Q: What surface of the target does the binder cover?

A: A helix and the neighbouring strands and loops of a single-stranded DNA-binding protein from the Chryseobacterium group. The binder is a nanobody, numbered sequentially along its chain. None of these designs has been made or tested; structures and binding effects alike are computed.

Q: The target's sequence is: MSLRNKVTLIGHTGKEVEIFNYENGNKQATVSIATNDYYTKANGEKVEETQWHNLVAYGKTAEVMEKYMPKGKEIAIEGKLTYRSYDDKDGVKRMITEIRVEELVLLGSK

The starting binder is: QVQLVESGGGLVQAGGSLRLSCAASGSVSRIFAMGWYRQAPGKQRELVAVIVNRRNEIYADSVEGRSTISSDNAKNTVYLQLSSLKPEDTAVYYCNADTWSGGNDEDDYDYWGQGTQVTVSS

Predicted starting complex, target first:
């Protein structure tokens, strides 16, 4: 186990896992996960905050996600925080944060 | 490596019930998901039911409400209870163990039993 780069998230998948199959037989899976945080303001008002995270996986991990992660499922994942950049259609450099999944657990009943 | 031994198949009248069992041995700690697929003549193998991480149950629509998957973790054995059987349920039922220990370990494979025939007569 490496403590240098470790992310743990518990949340719900937003849609079906998207799959890309490379010509060499390798597989990529991508999906977003929503995490919710709840707190109560001093005046008694309850607030829900939702954040979305990009999950990516390769190889066997991608296969596991494809087979067992339906839309809207509560899951726990462990992985690594990664960043990549790309140029958008206007030539502006953008950064995307992705979590490379290494382990997962399906939560809830069924 | 994982070895799977199925039992419990046979001939049953429509409306009847069967219980299939599958005992796993070998590298059982690597099993992430274990369950049952079936294949009727001339058709592709399809999911019936699987238990994931020894906890979560997934059922195919065609058997939901008529099937129950369960496990005895001390015996590394998974059971499939089928009820209200229909002639359409006639197939060879295969036990499957899908190993995954996290990450992308090349030693993580799917393992299959030899299959057990279920025949539902009208």
């Amino acid at each position: 186990m490496s403590l240098r780069n470790k992310v743990t998230l518990i949340g719900h998948t937003g849609k079906e896992v998207e799959i890309f199959n490379y010509e060499n037989g390798n597989k990529q899976a991508t999906v977003s996960i929503a995490t919710n945080d709840y707190y109560t303001k001093a005046n008694g008002e309850k607030v829900e905050e939702t954040q979305w995270h990009n999950l990516v996986a390769y190889g066997k991990t991608a296969e596991v996600m494809e087979k067992y992660m339906p839309k809207g499922k509560e899951i726990a994942i462990e992985g690594k925080l990664t960043y990549r950049s790309y140029d958008d259609k206007d030539g502006v450099k953008r950064m995307i944060t992705e979590i490379r999944v290494e382990e997962l657990v399906l939560l809830g009943s069924k | 490596q994982v070895q799977l031994v199925e039992s419990g198949g046979g001939l049953v009248q429509a409306g009847g019930s069967l219980r299939l069992s599958c005992a796993a041995s070998g590298s059982v700690s690597r099993i992430f998901a274990m369950g049952w697929y079936r294949q009727a003549p001339g058709k592709q193998r399809e999911l019936v039911a699987v238990i994931v991480n020894r906890r979560n149950e997934i059922y195919a629509d065609s058997v939901e409400g008529r099937s129950t998957i369960s496990s005895d973790n001390a015996k590394n054995t998974v059971y499939l209870q089928l009820s209200s059987l229909k002639p359409e349920d006639t197939a060879v039922y295969y036990c499957n163990a899908d190993t995954w220990s996290g990450g992308n370990d090349e030693d993580d494979y799917d393992y299959w039993g030899q299959g057990t025939q279920v025949t539902v007569s009208s």

Taking the best design so far as the reference, does a mutant with the binder changes G102→D and N104→P retain less affinity?

A: Yes, far less is predicted, and no reliable pose emerges. In the reference, both sit in CDR3: G102 grazes target E102 and E103, while N104 hydrogen-bonds to the backbone of target Y58, K60 and T61. Proline cannot donate those bonds, and aspartate may repel the glutamates, so either could be responsible.

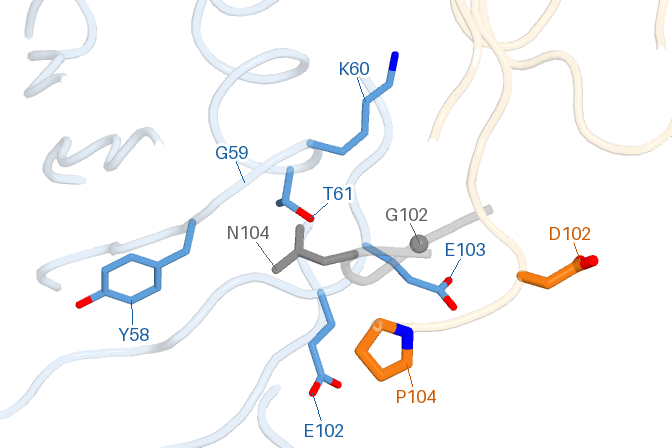
G102→D and N104→P laid onto the reference pose, with old side chains gray, new ones orange and target residues, including Y58, K60, T61, E102 and E103, blue. Each close-up shows one of several predicted models, with close polar atoms joined by dashes; a bond that most other predictions lack is treated as absent in the text.

Q: What's the verdict on G103→R together with Y109→E?

A: Favourable: predicted binding improves, and this mutant becomes the reference. Glycine's backbone bonds to target T61 and E102 give way to an arginine salt bridge with target E103. Position 109 only brushes target K60, before and after. Binder G102 gains a backbone bond to target L104, binder T99 loses one to K60, and packing on target L106 passes from binder V52 and N56 to F32. The charge pair plausibly helps, but the two changes cannot be separated here.

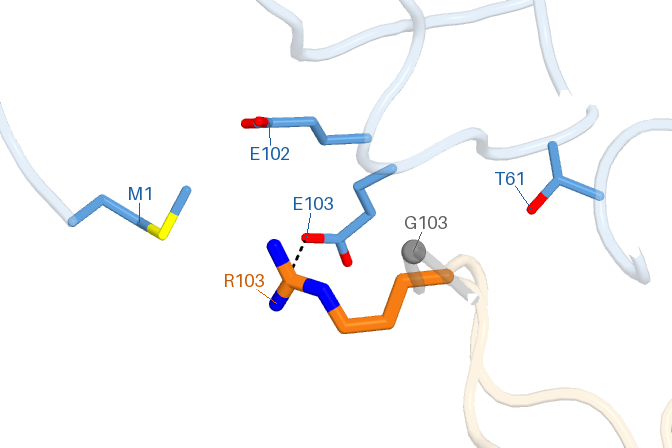
G103→R beside target T61, E102 and E103.

Q: Is complex formation favoured or disfavoured by G102→Y?

A: Strongly disfavoured in the prediction, with no convincing pose. Binder G102 bonds backbone to backbone with target L104. That close approach probably leaves little room for a side chain, or needs glycine's flexibility.

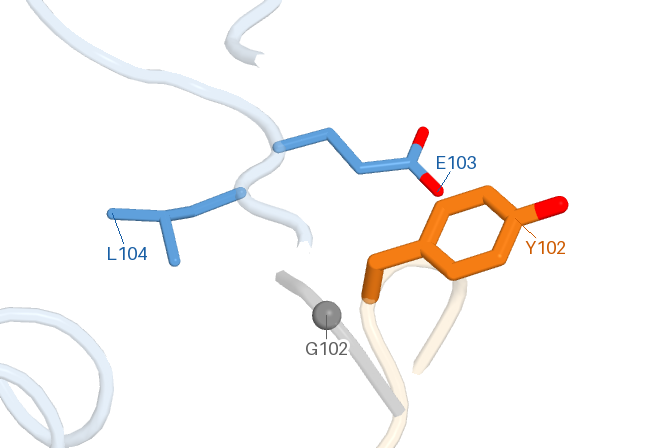
G102→Y laid onto the reference pose near target E103 and L104.

Q: How does F32→D change binding?

A: It is predicted to erode binding severely, leaving the pose uncertain. This CDR1 phenylalanine rests on target V64, Y68 and L106. Aspartate would likely cover that hydrophobic patch poorly, and burying its charge is costly.

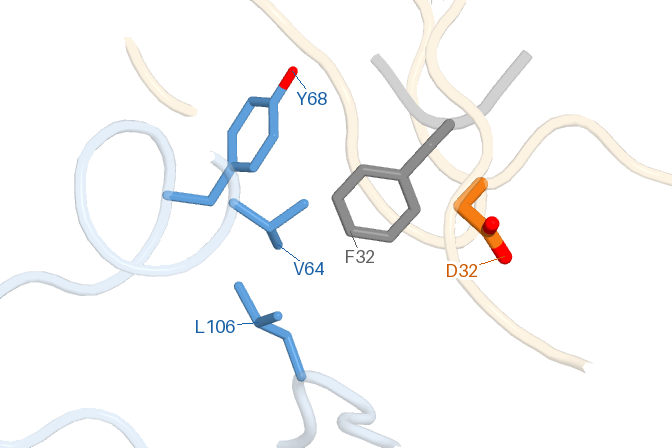
F32→D with target V64, Y68 and L106.

Q: Is W100→Y likely to make the binder stickier?

A: Yes, likely stickier by the prediction, so it joins the reference. Like tryptophan, this CDR3 tyrosine lies against target K60, T61 and V64 and hydrogen-bonds to T61, though it no longer reaches target L104. Binder T99 regains its backbone bond to K60, and binder D108 settles against that lysine. Perhaps the smaller ring lets the loop seat better.

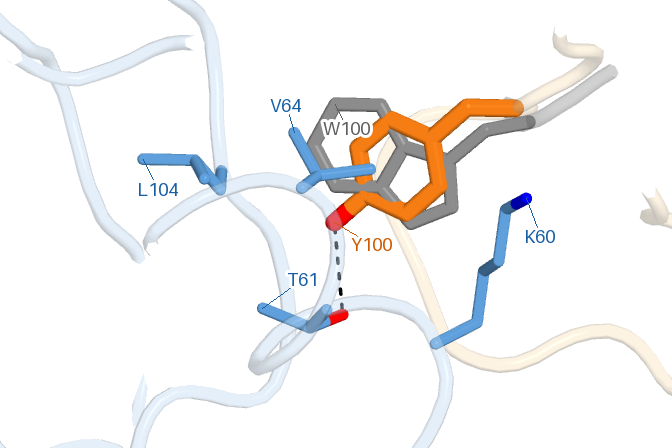
W100→Y among target K60, T61, V64 and L104.

Q: Does the V28→I mutant retain less affinity than the reference?

A: No, predicted affinity is about the same. Neither side chain makes steady contact from this CDR1 position, so the extra carbon presumably has nothing to grip. V28 stays.

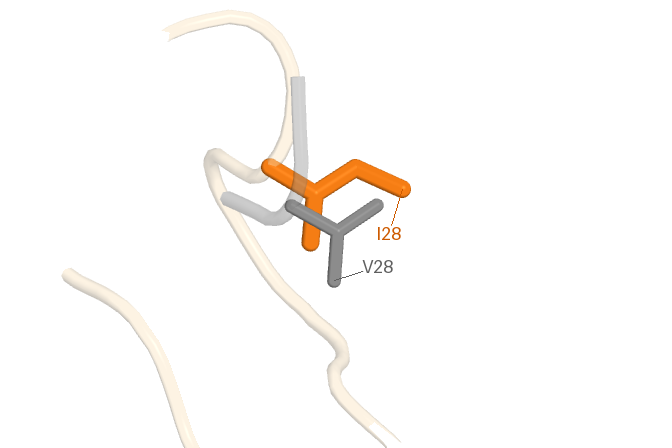
V28→I, with no target residue close enough to draw.

Q: What's the verdict on N104→I?

A: Unfavourable, with much weaker predicted binding. The binder's asparagine hydrogen-bonds to the backbone of target Y58, K60 and T61, and to T61's side chain. Isoleucine merely skims target Y58, T61 and E102. A new bond from binder N53 to the backbone of target L106 apparently cannot replace that polar network.

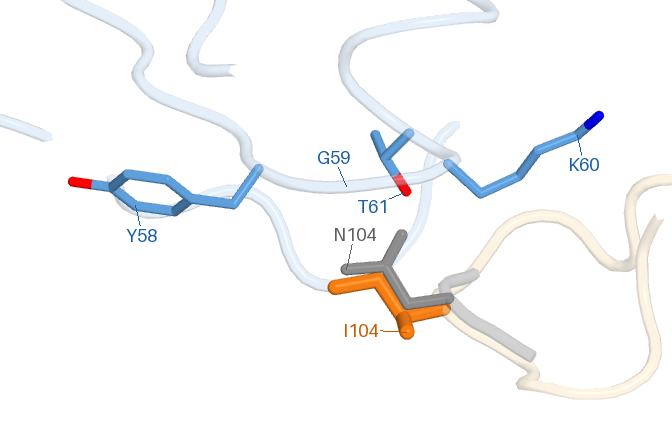
N104→I beside target Y58, G59, K60 and T61.

Q: Is complex formation favoured or disfavoured by R103→N?

A: Heavily disfavoured, as modelled. The binder's arginine lies against target E103 and forms a salt bridge with it; asparagine scarcely reaches target T61, E102 or E103. With position 109 held constant, this suggests that arginine's length and charge matter.

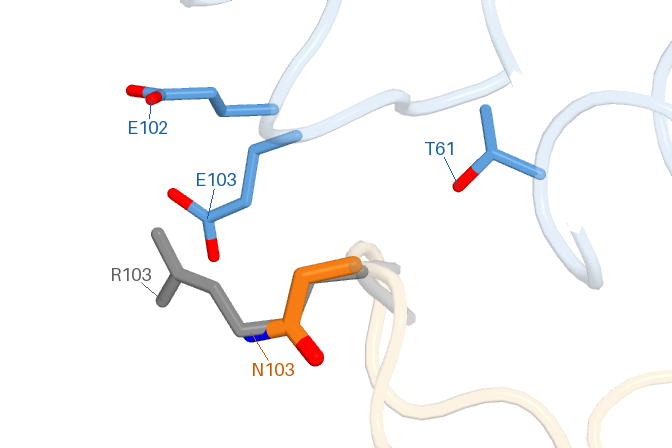
R103→N near target T61, E102 and E103.

Q: How does N104→P alone change binding?

A: Predicted binding falls sharply, and no dependable pose remains. Like isoleucine, proline lacks the side-chain amide that bonds to target Y58, K60 and T61 at the start of the helix. It may also distort the loop.

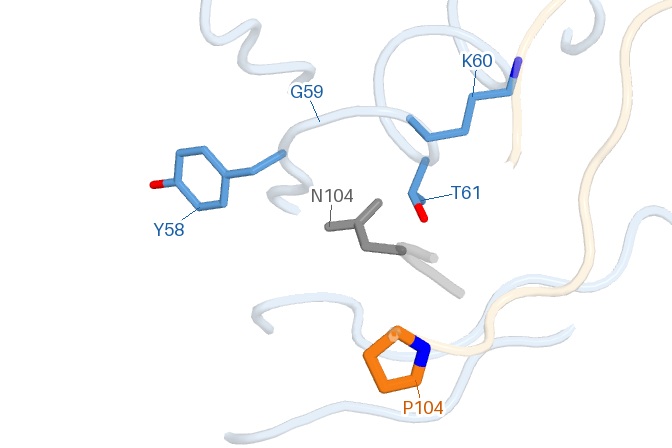
N104→P laid onto the reference pose by target Y58, G59, K60 and T61.

Q: Is N96→D likely to make the binder stickier?

A: No, predicted binding is essentially unchanged, so N96 stays. At the base of CDR3, asparagine brushes target Y68, whereas aspartate forms a salt bridge with target K67. Binder D98 already pairs with that lysine, which may be why another acid adds little.

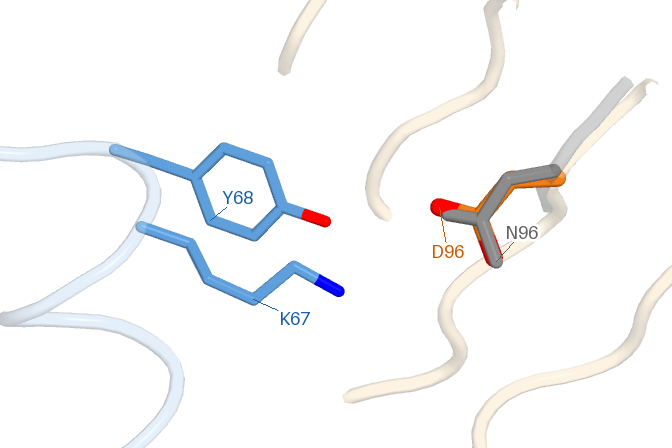
N96→D with target K67 and Y68.

Q: Does the E109→L mutant retain less affinity?

A: No, it is computed to retain about the same. Both side chains only graze target K60, so charge seems unimportant at this edge of CDR3. Binder N56 picks up contact with target S109 to no evident benefit, and the reference keeps E109.

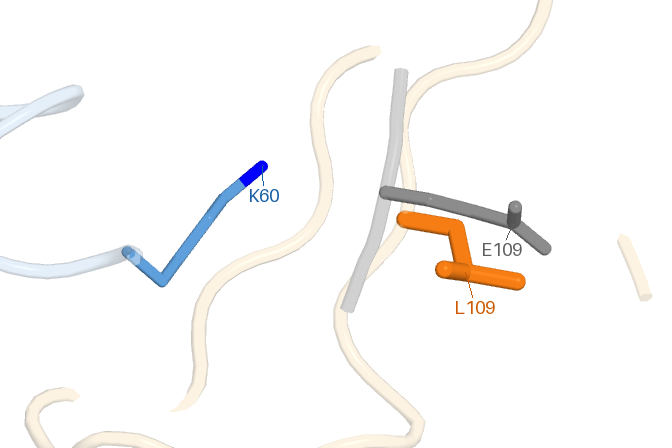
E109→L near target K60.

Q: What's the verdict on Y100→P?

A: Very unfavourable for predicted binding, with no trustworthy pose. The binder's tyrosine covers target K60, T61 and V64 and hydrogen-bonds to T61. Proline offers neither a broad aromatic face nor a hydrogen-bond donor, and could bend CDR3 out of shape.

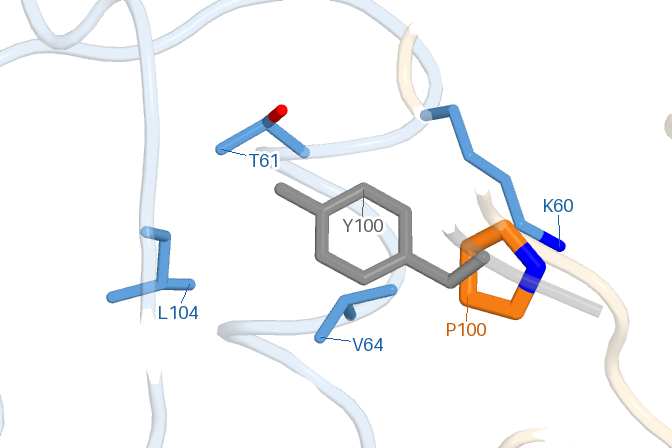
Y100→P laid onto the reference pose among target K60, T61, V64 and L104.

Q: Is complex formation favoured or disfavoured by D98→S?

A: Disfavoured, according to the prediction. This CDR3 aspartate bridges target K60 and K67, and both touches and hydrogen-bonds to target Y68. Serine keeps just a hydrogen bond to K60. Binder T99 and D108 lose hold of K60, although binder D110 gains a salt bridge to it. An acid placed between the two lysines seems hard to replace.

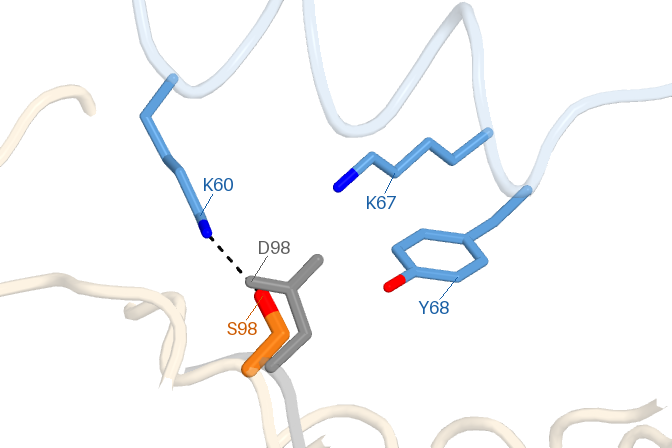
D98→S with target K60, K67 and Y68.

Q: How do G102→T and E109→N together change binding?

A: They are expected to erode it greatly, and the pose becomes unreliable. In the reference, G102 bonds to the backbone of target L104, while E109 hardly meets target K60. Since position 109 tolerated leucine and position 102 did not tolerate tyrosine, threonine is the likelier cause, though it is not isolated.

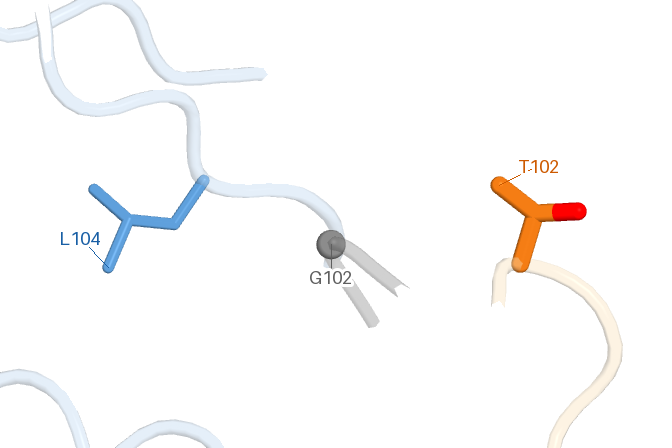
G102→T laid onto the reference pose beside target L104.

Q: Is N56→D likely to make the binder stickier?

A: Yes, it is predicted to be stickier, and this mutant becomes the reference. The CDR2 residue trades a hydrogen bond to the backbone of target G108 for a salt bridge with target K73. Binder R55 also comes near K73, a like-charge approach that the new acid may offset.

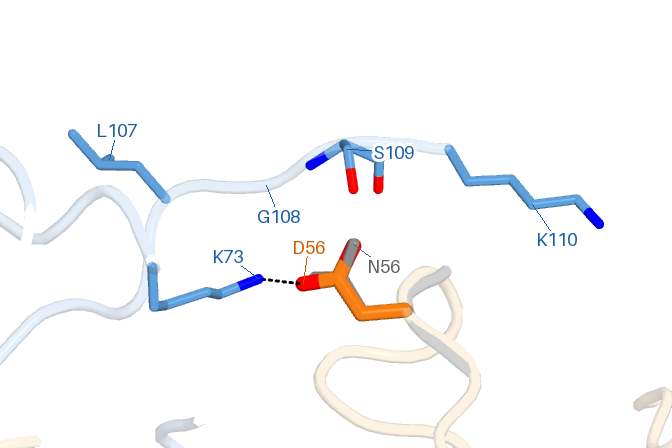
N56→D near target K73, L107, G108, S109 and K110.

Q: Does the Y100→W mutant retain less affinity than this reference?

A: Yes, it is modelled to retain less. Tryptophan keeps tyrosine's contacts with target K60, T61 and V64 and adds target L104, but binder T99 loses its backbone bond to K60. This mirrors the earlier swap, suggesting that the loop's fit matters more than extra ring surface.

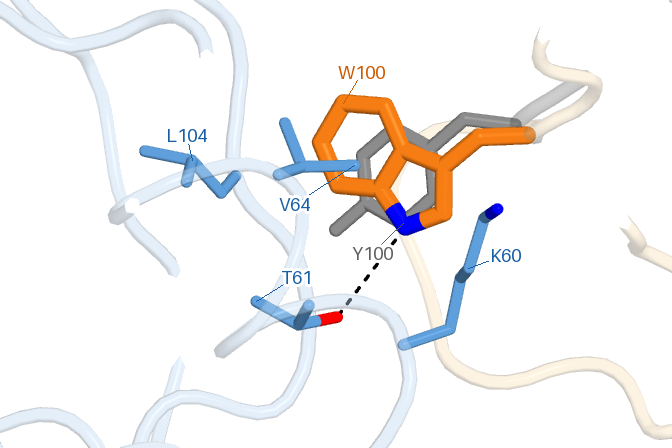
Y100→W among target K60, T61, V64 and L104.

Q: Which design comes out best overall?

A: The one carrying N56→D, W100→Y, G103→R and Y109→E. It has a confidently modelled interface and is predicted to bind far better than the starting binder.

Its sequence is: QVQLVESGGGLVQAGGSLRLSCAASGSVSRIFAMGWYRQAPGKQRELVAVIVNRRDEIYADSVEGRSTISSDNAKNTVYLQLSSLKPEDTAVYYCNADTYSGRNDEDDEDYWGQGTQVTVSS

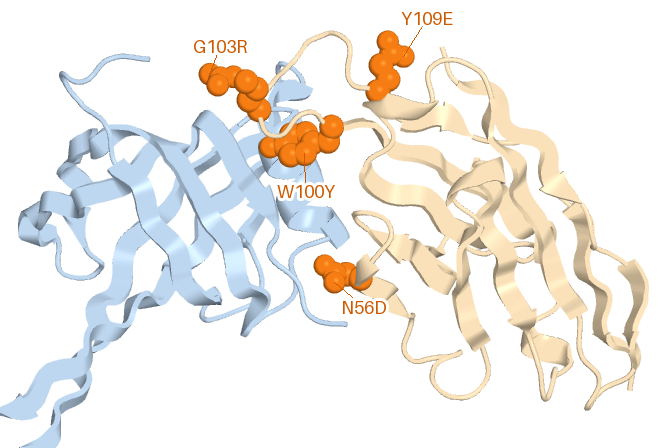
The final complex, with the target pale blue, the binder pale orange and side chains that differ from the start as orange spheres.

Q: What does this target want from a binder?

A: The predictions favor hydrophobic cover ringed by matched charges. Binder F32 covers target V64, Y68 and L106, with binder A33, V50, V52 and I58 also against Y68. At binder position 100, tyrosine suits the helix better than tryptophan. The favored charges are binder D98 between target K60 and K67, D56 facing target K73, and R103 reaching target E103. CDR3 also appears to need glycine at 102 for close backbone pairing and asparagine at 104 to bond to the start of the helix.

They argue against an acid at binder position 32, side chains at 102, proline at 100, nonpolar replacements at 104, and short neutral substitutes for D98 or R103. The single changes tried at 28, 96 and 109 make little predicted difference, even when one adds a salt bridge.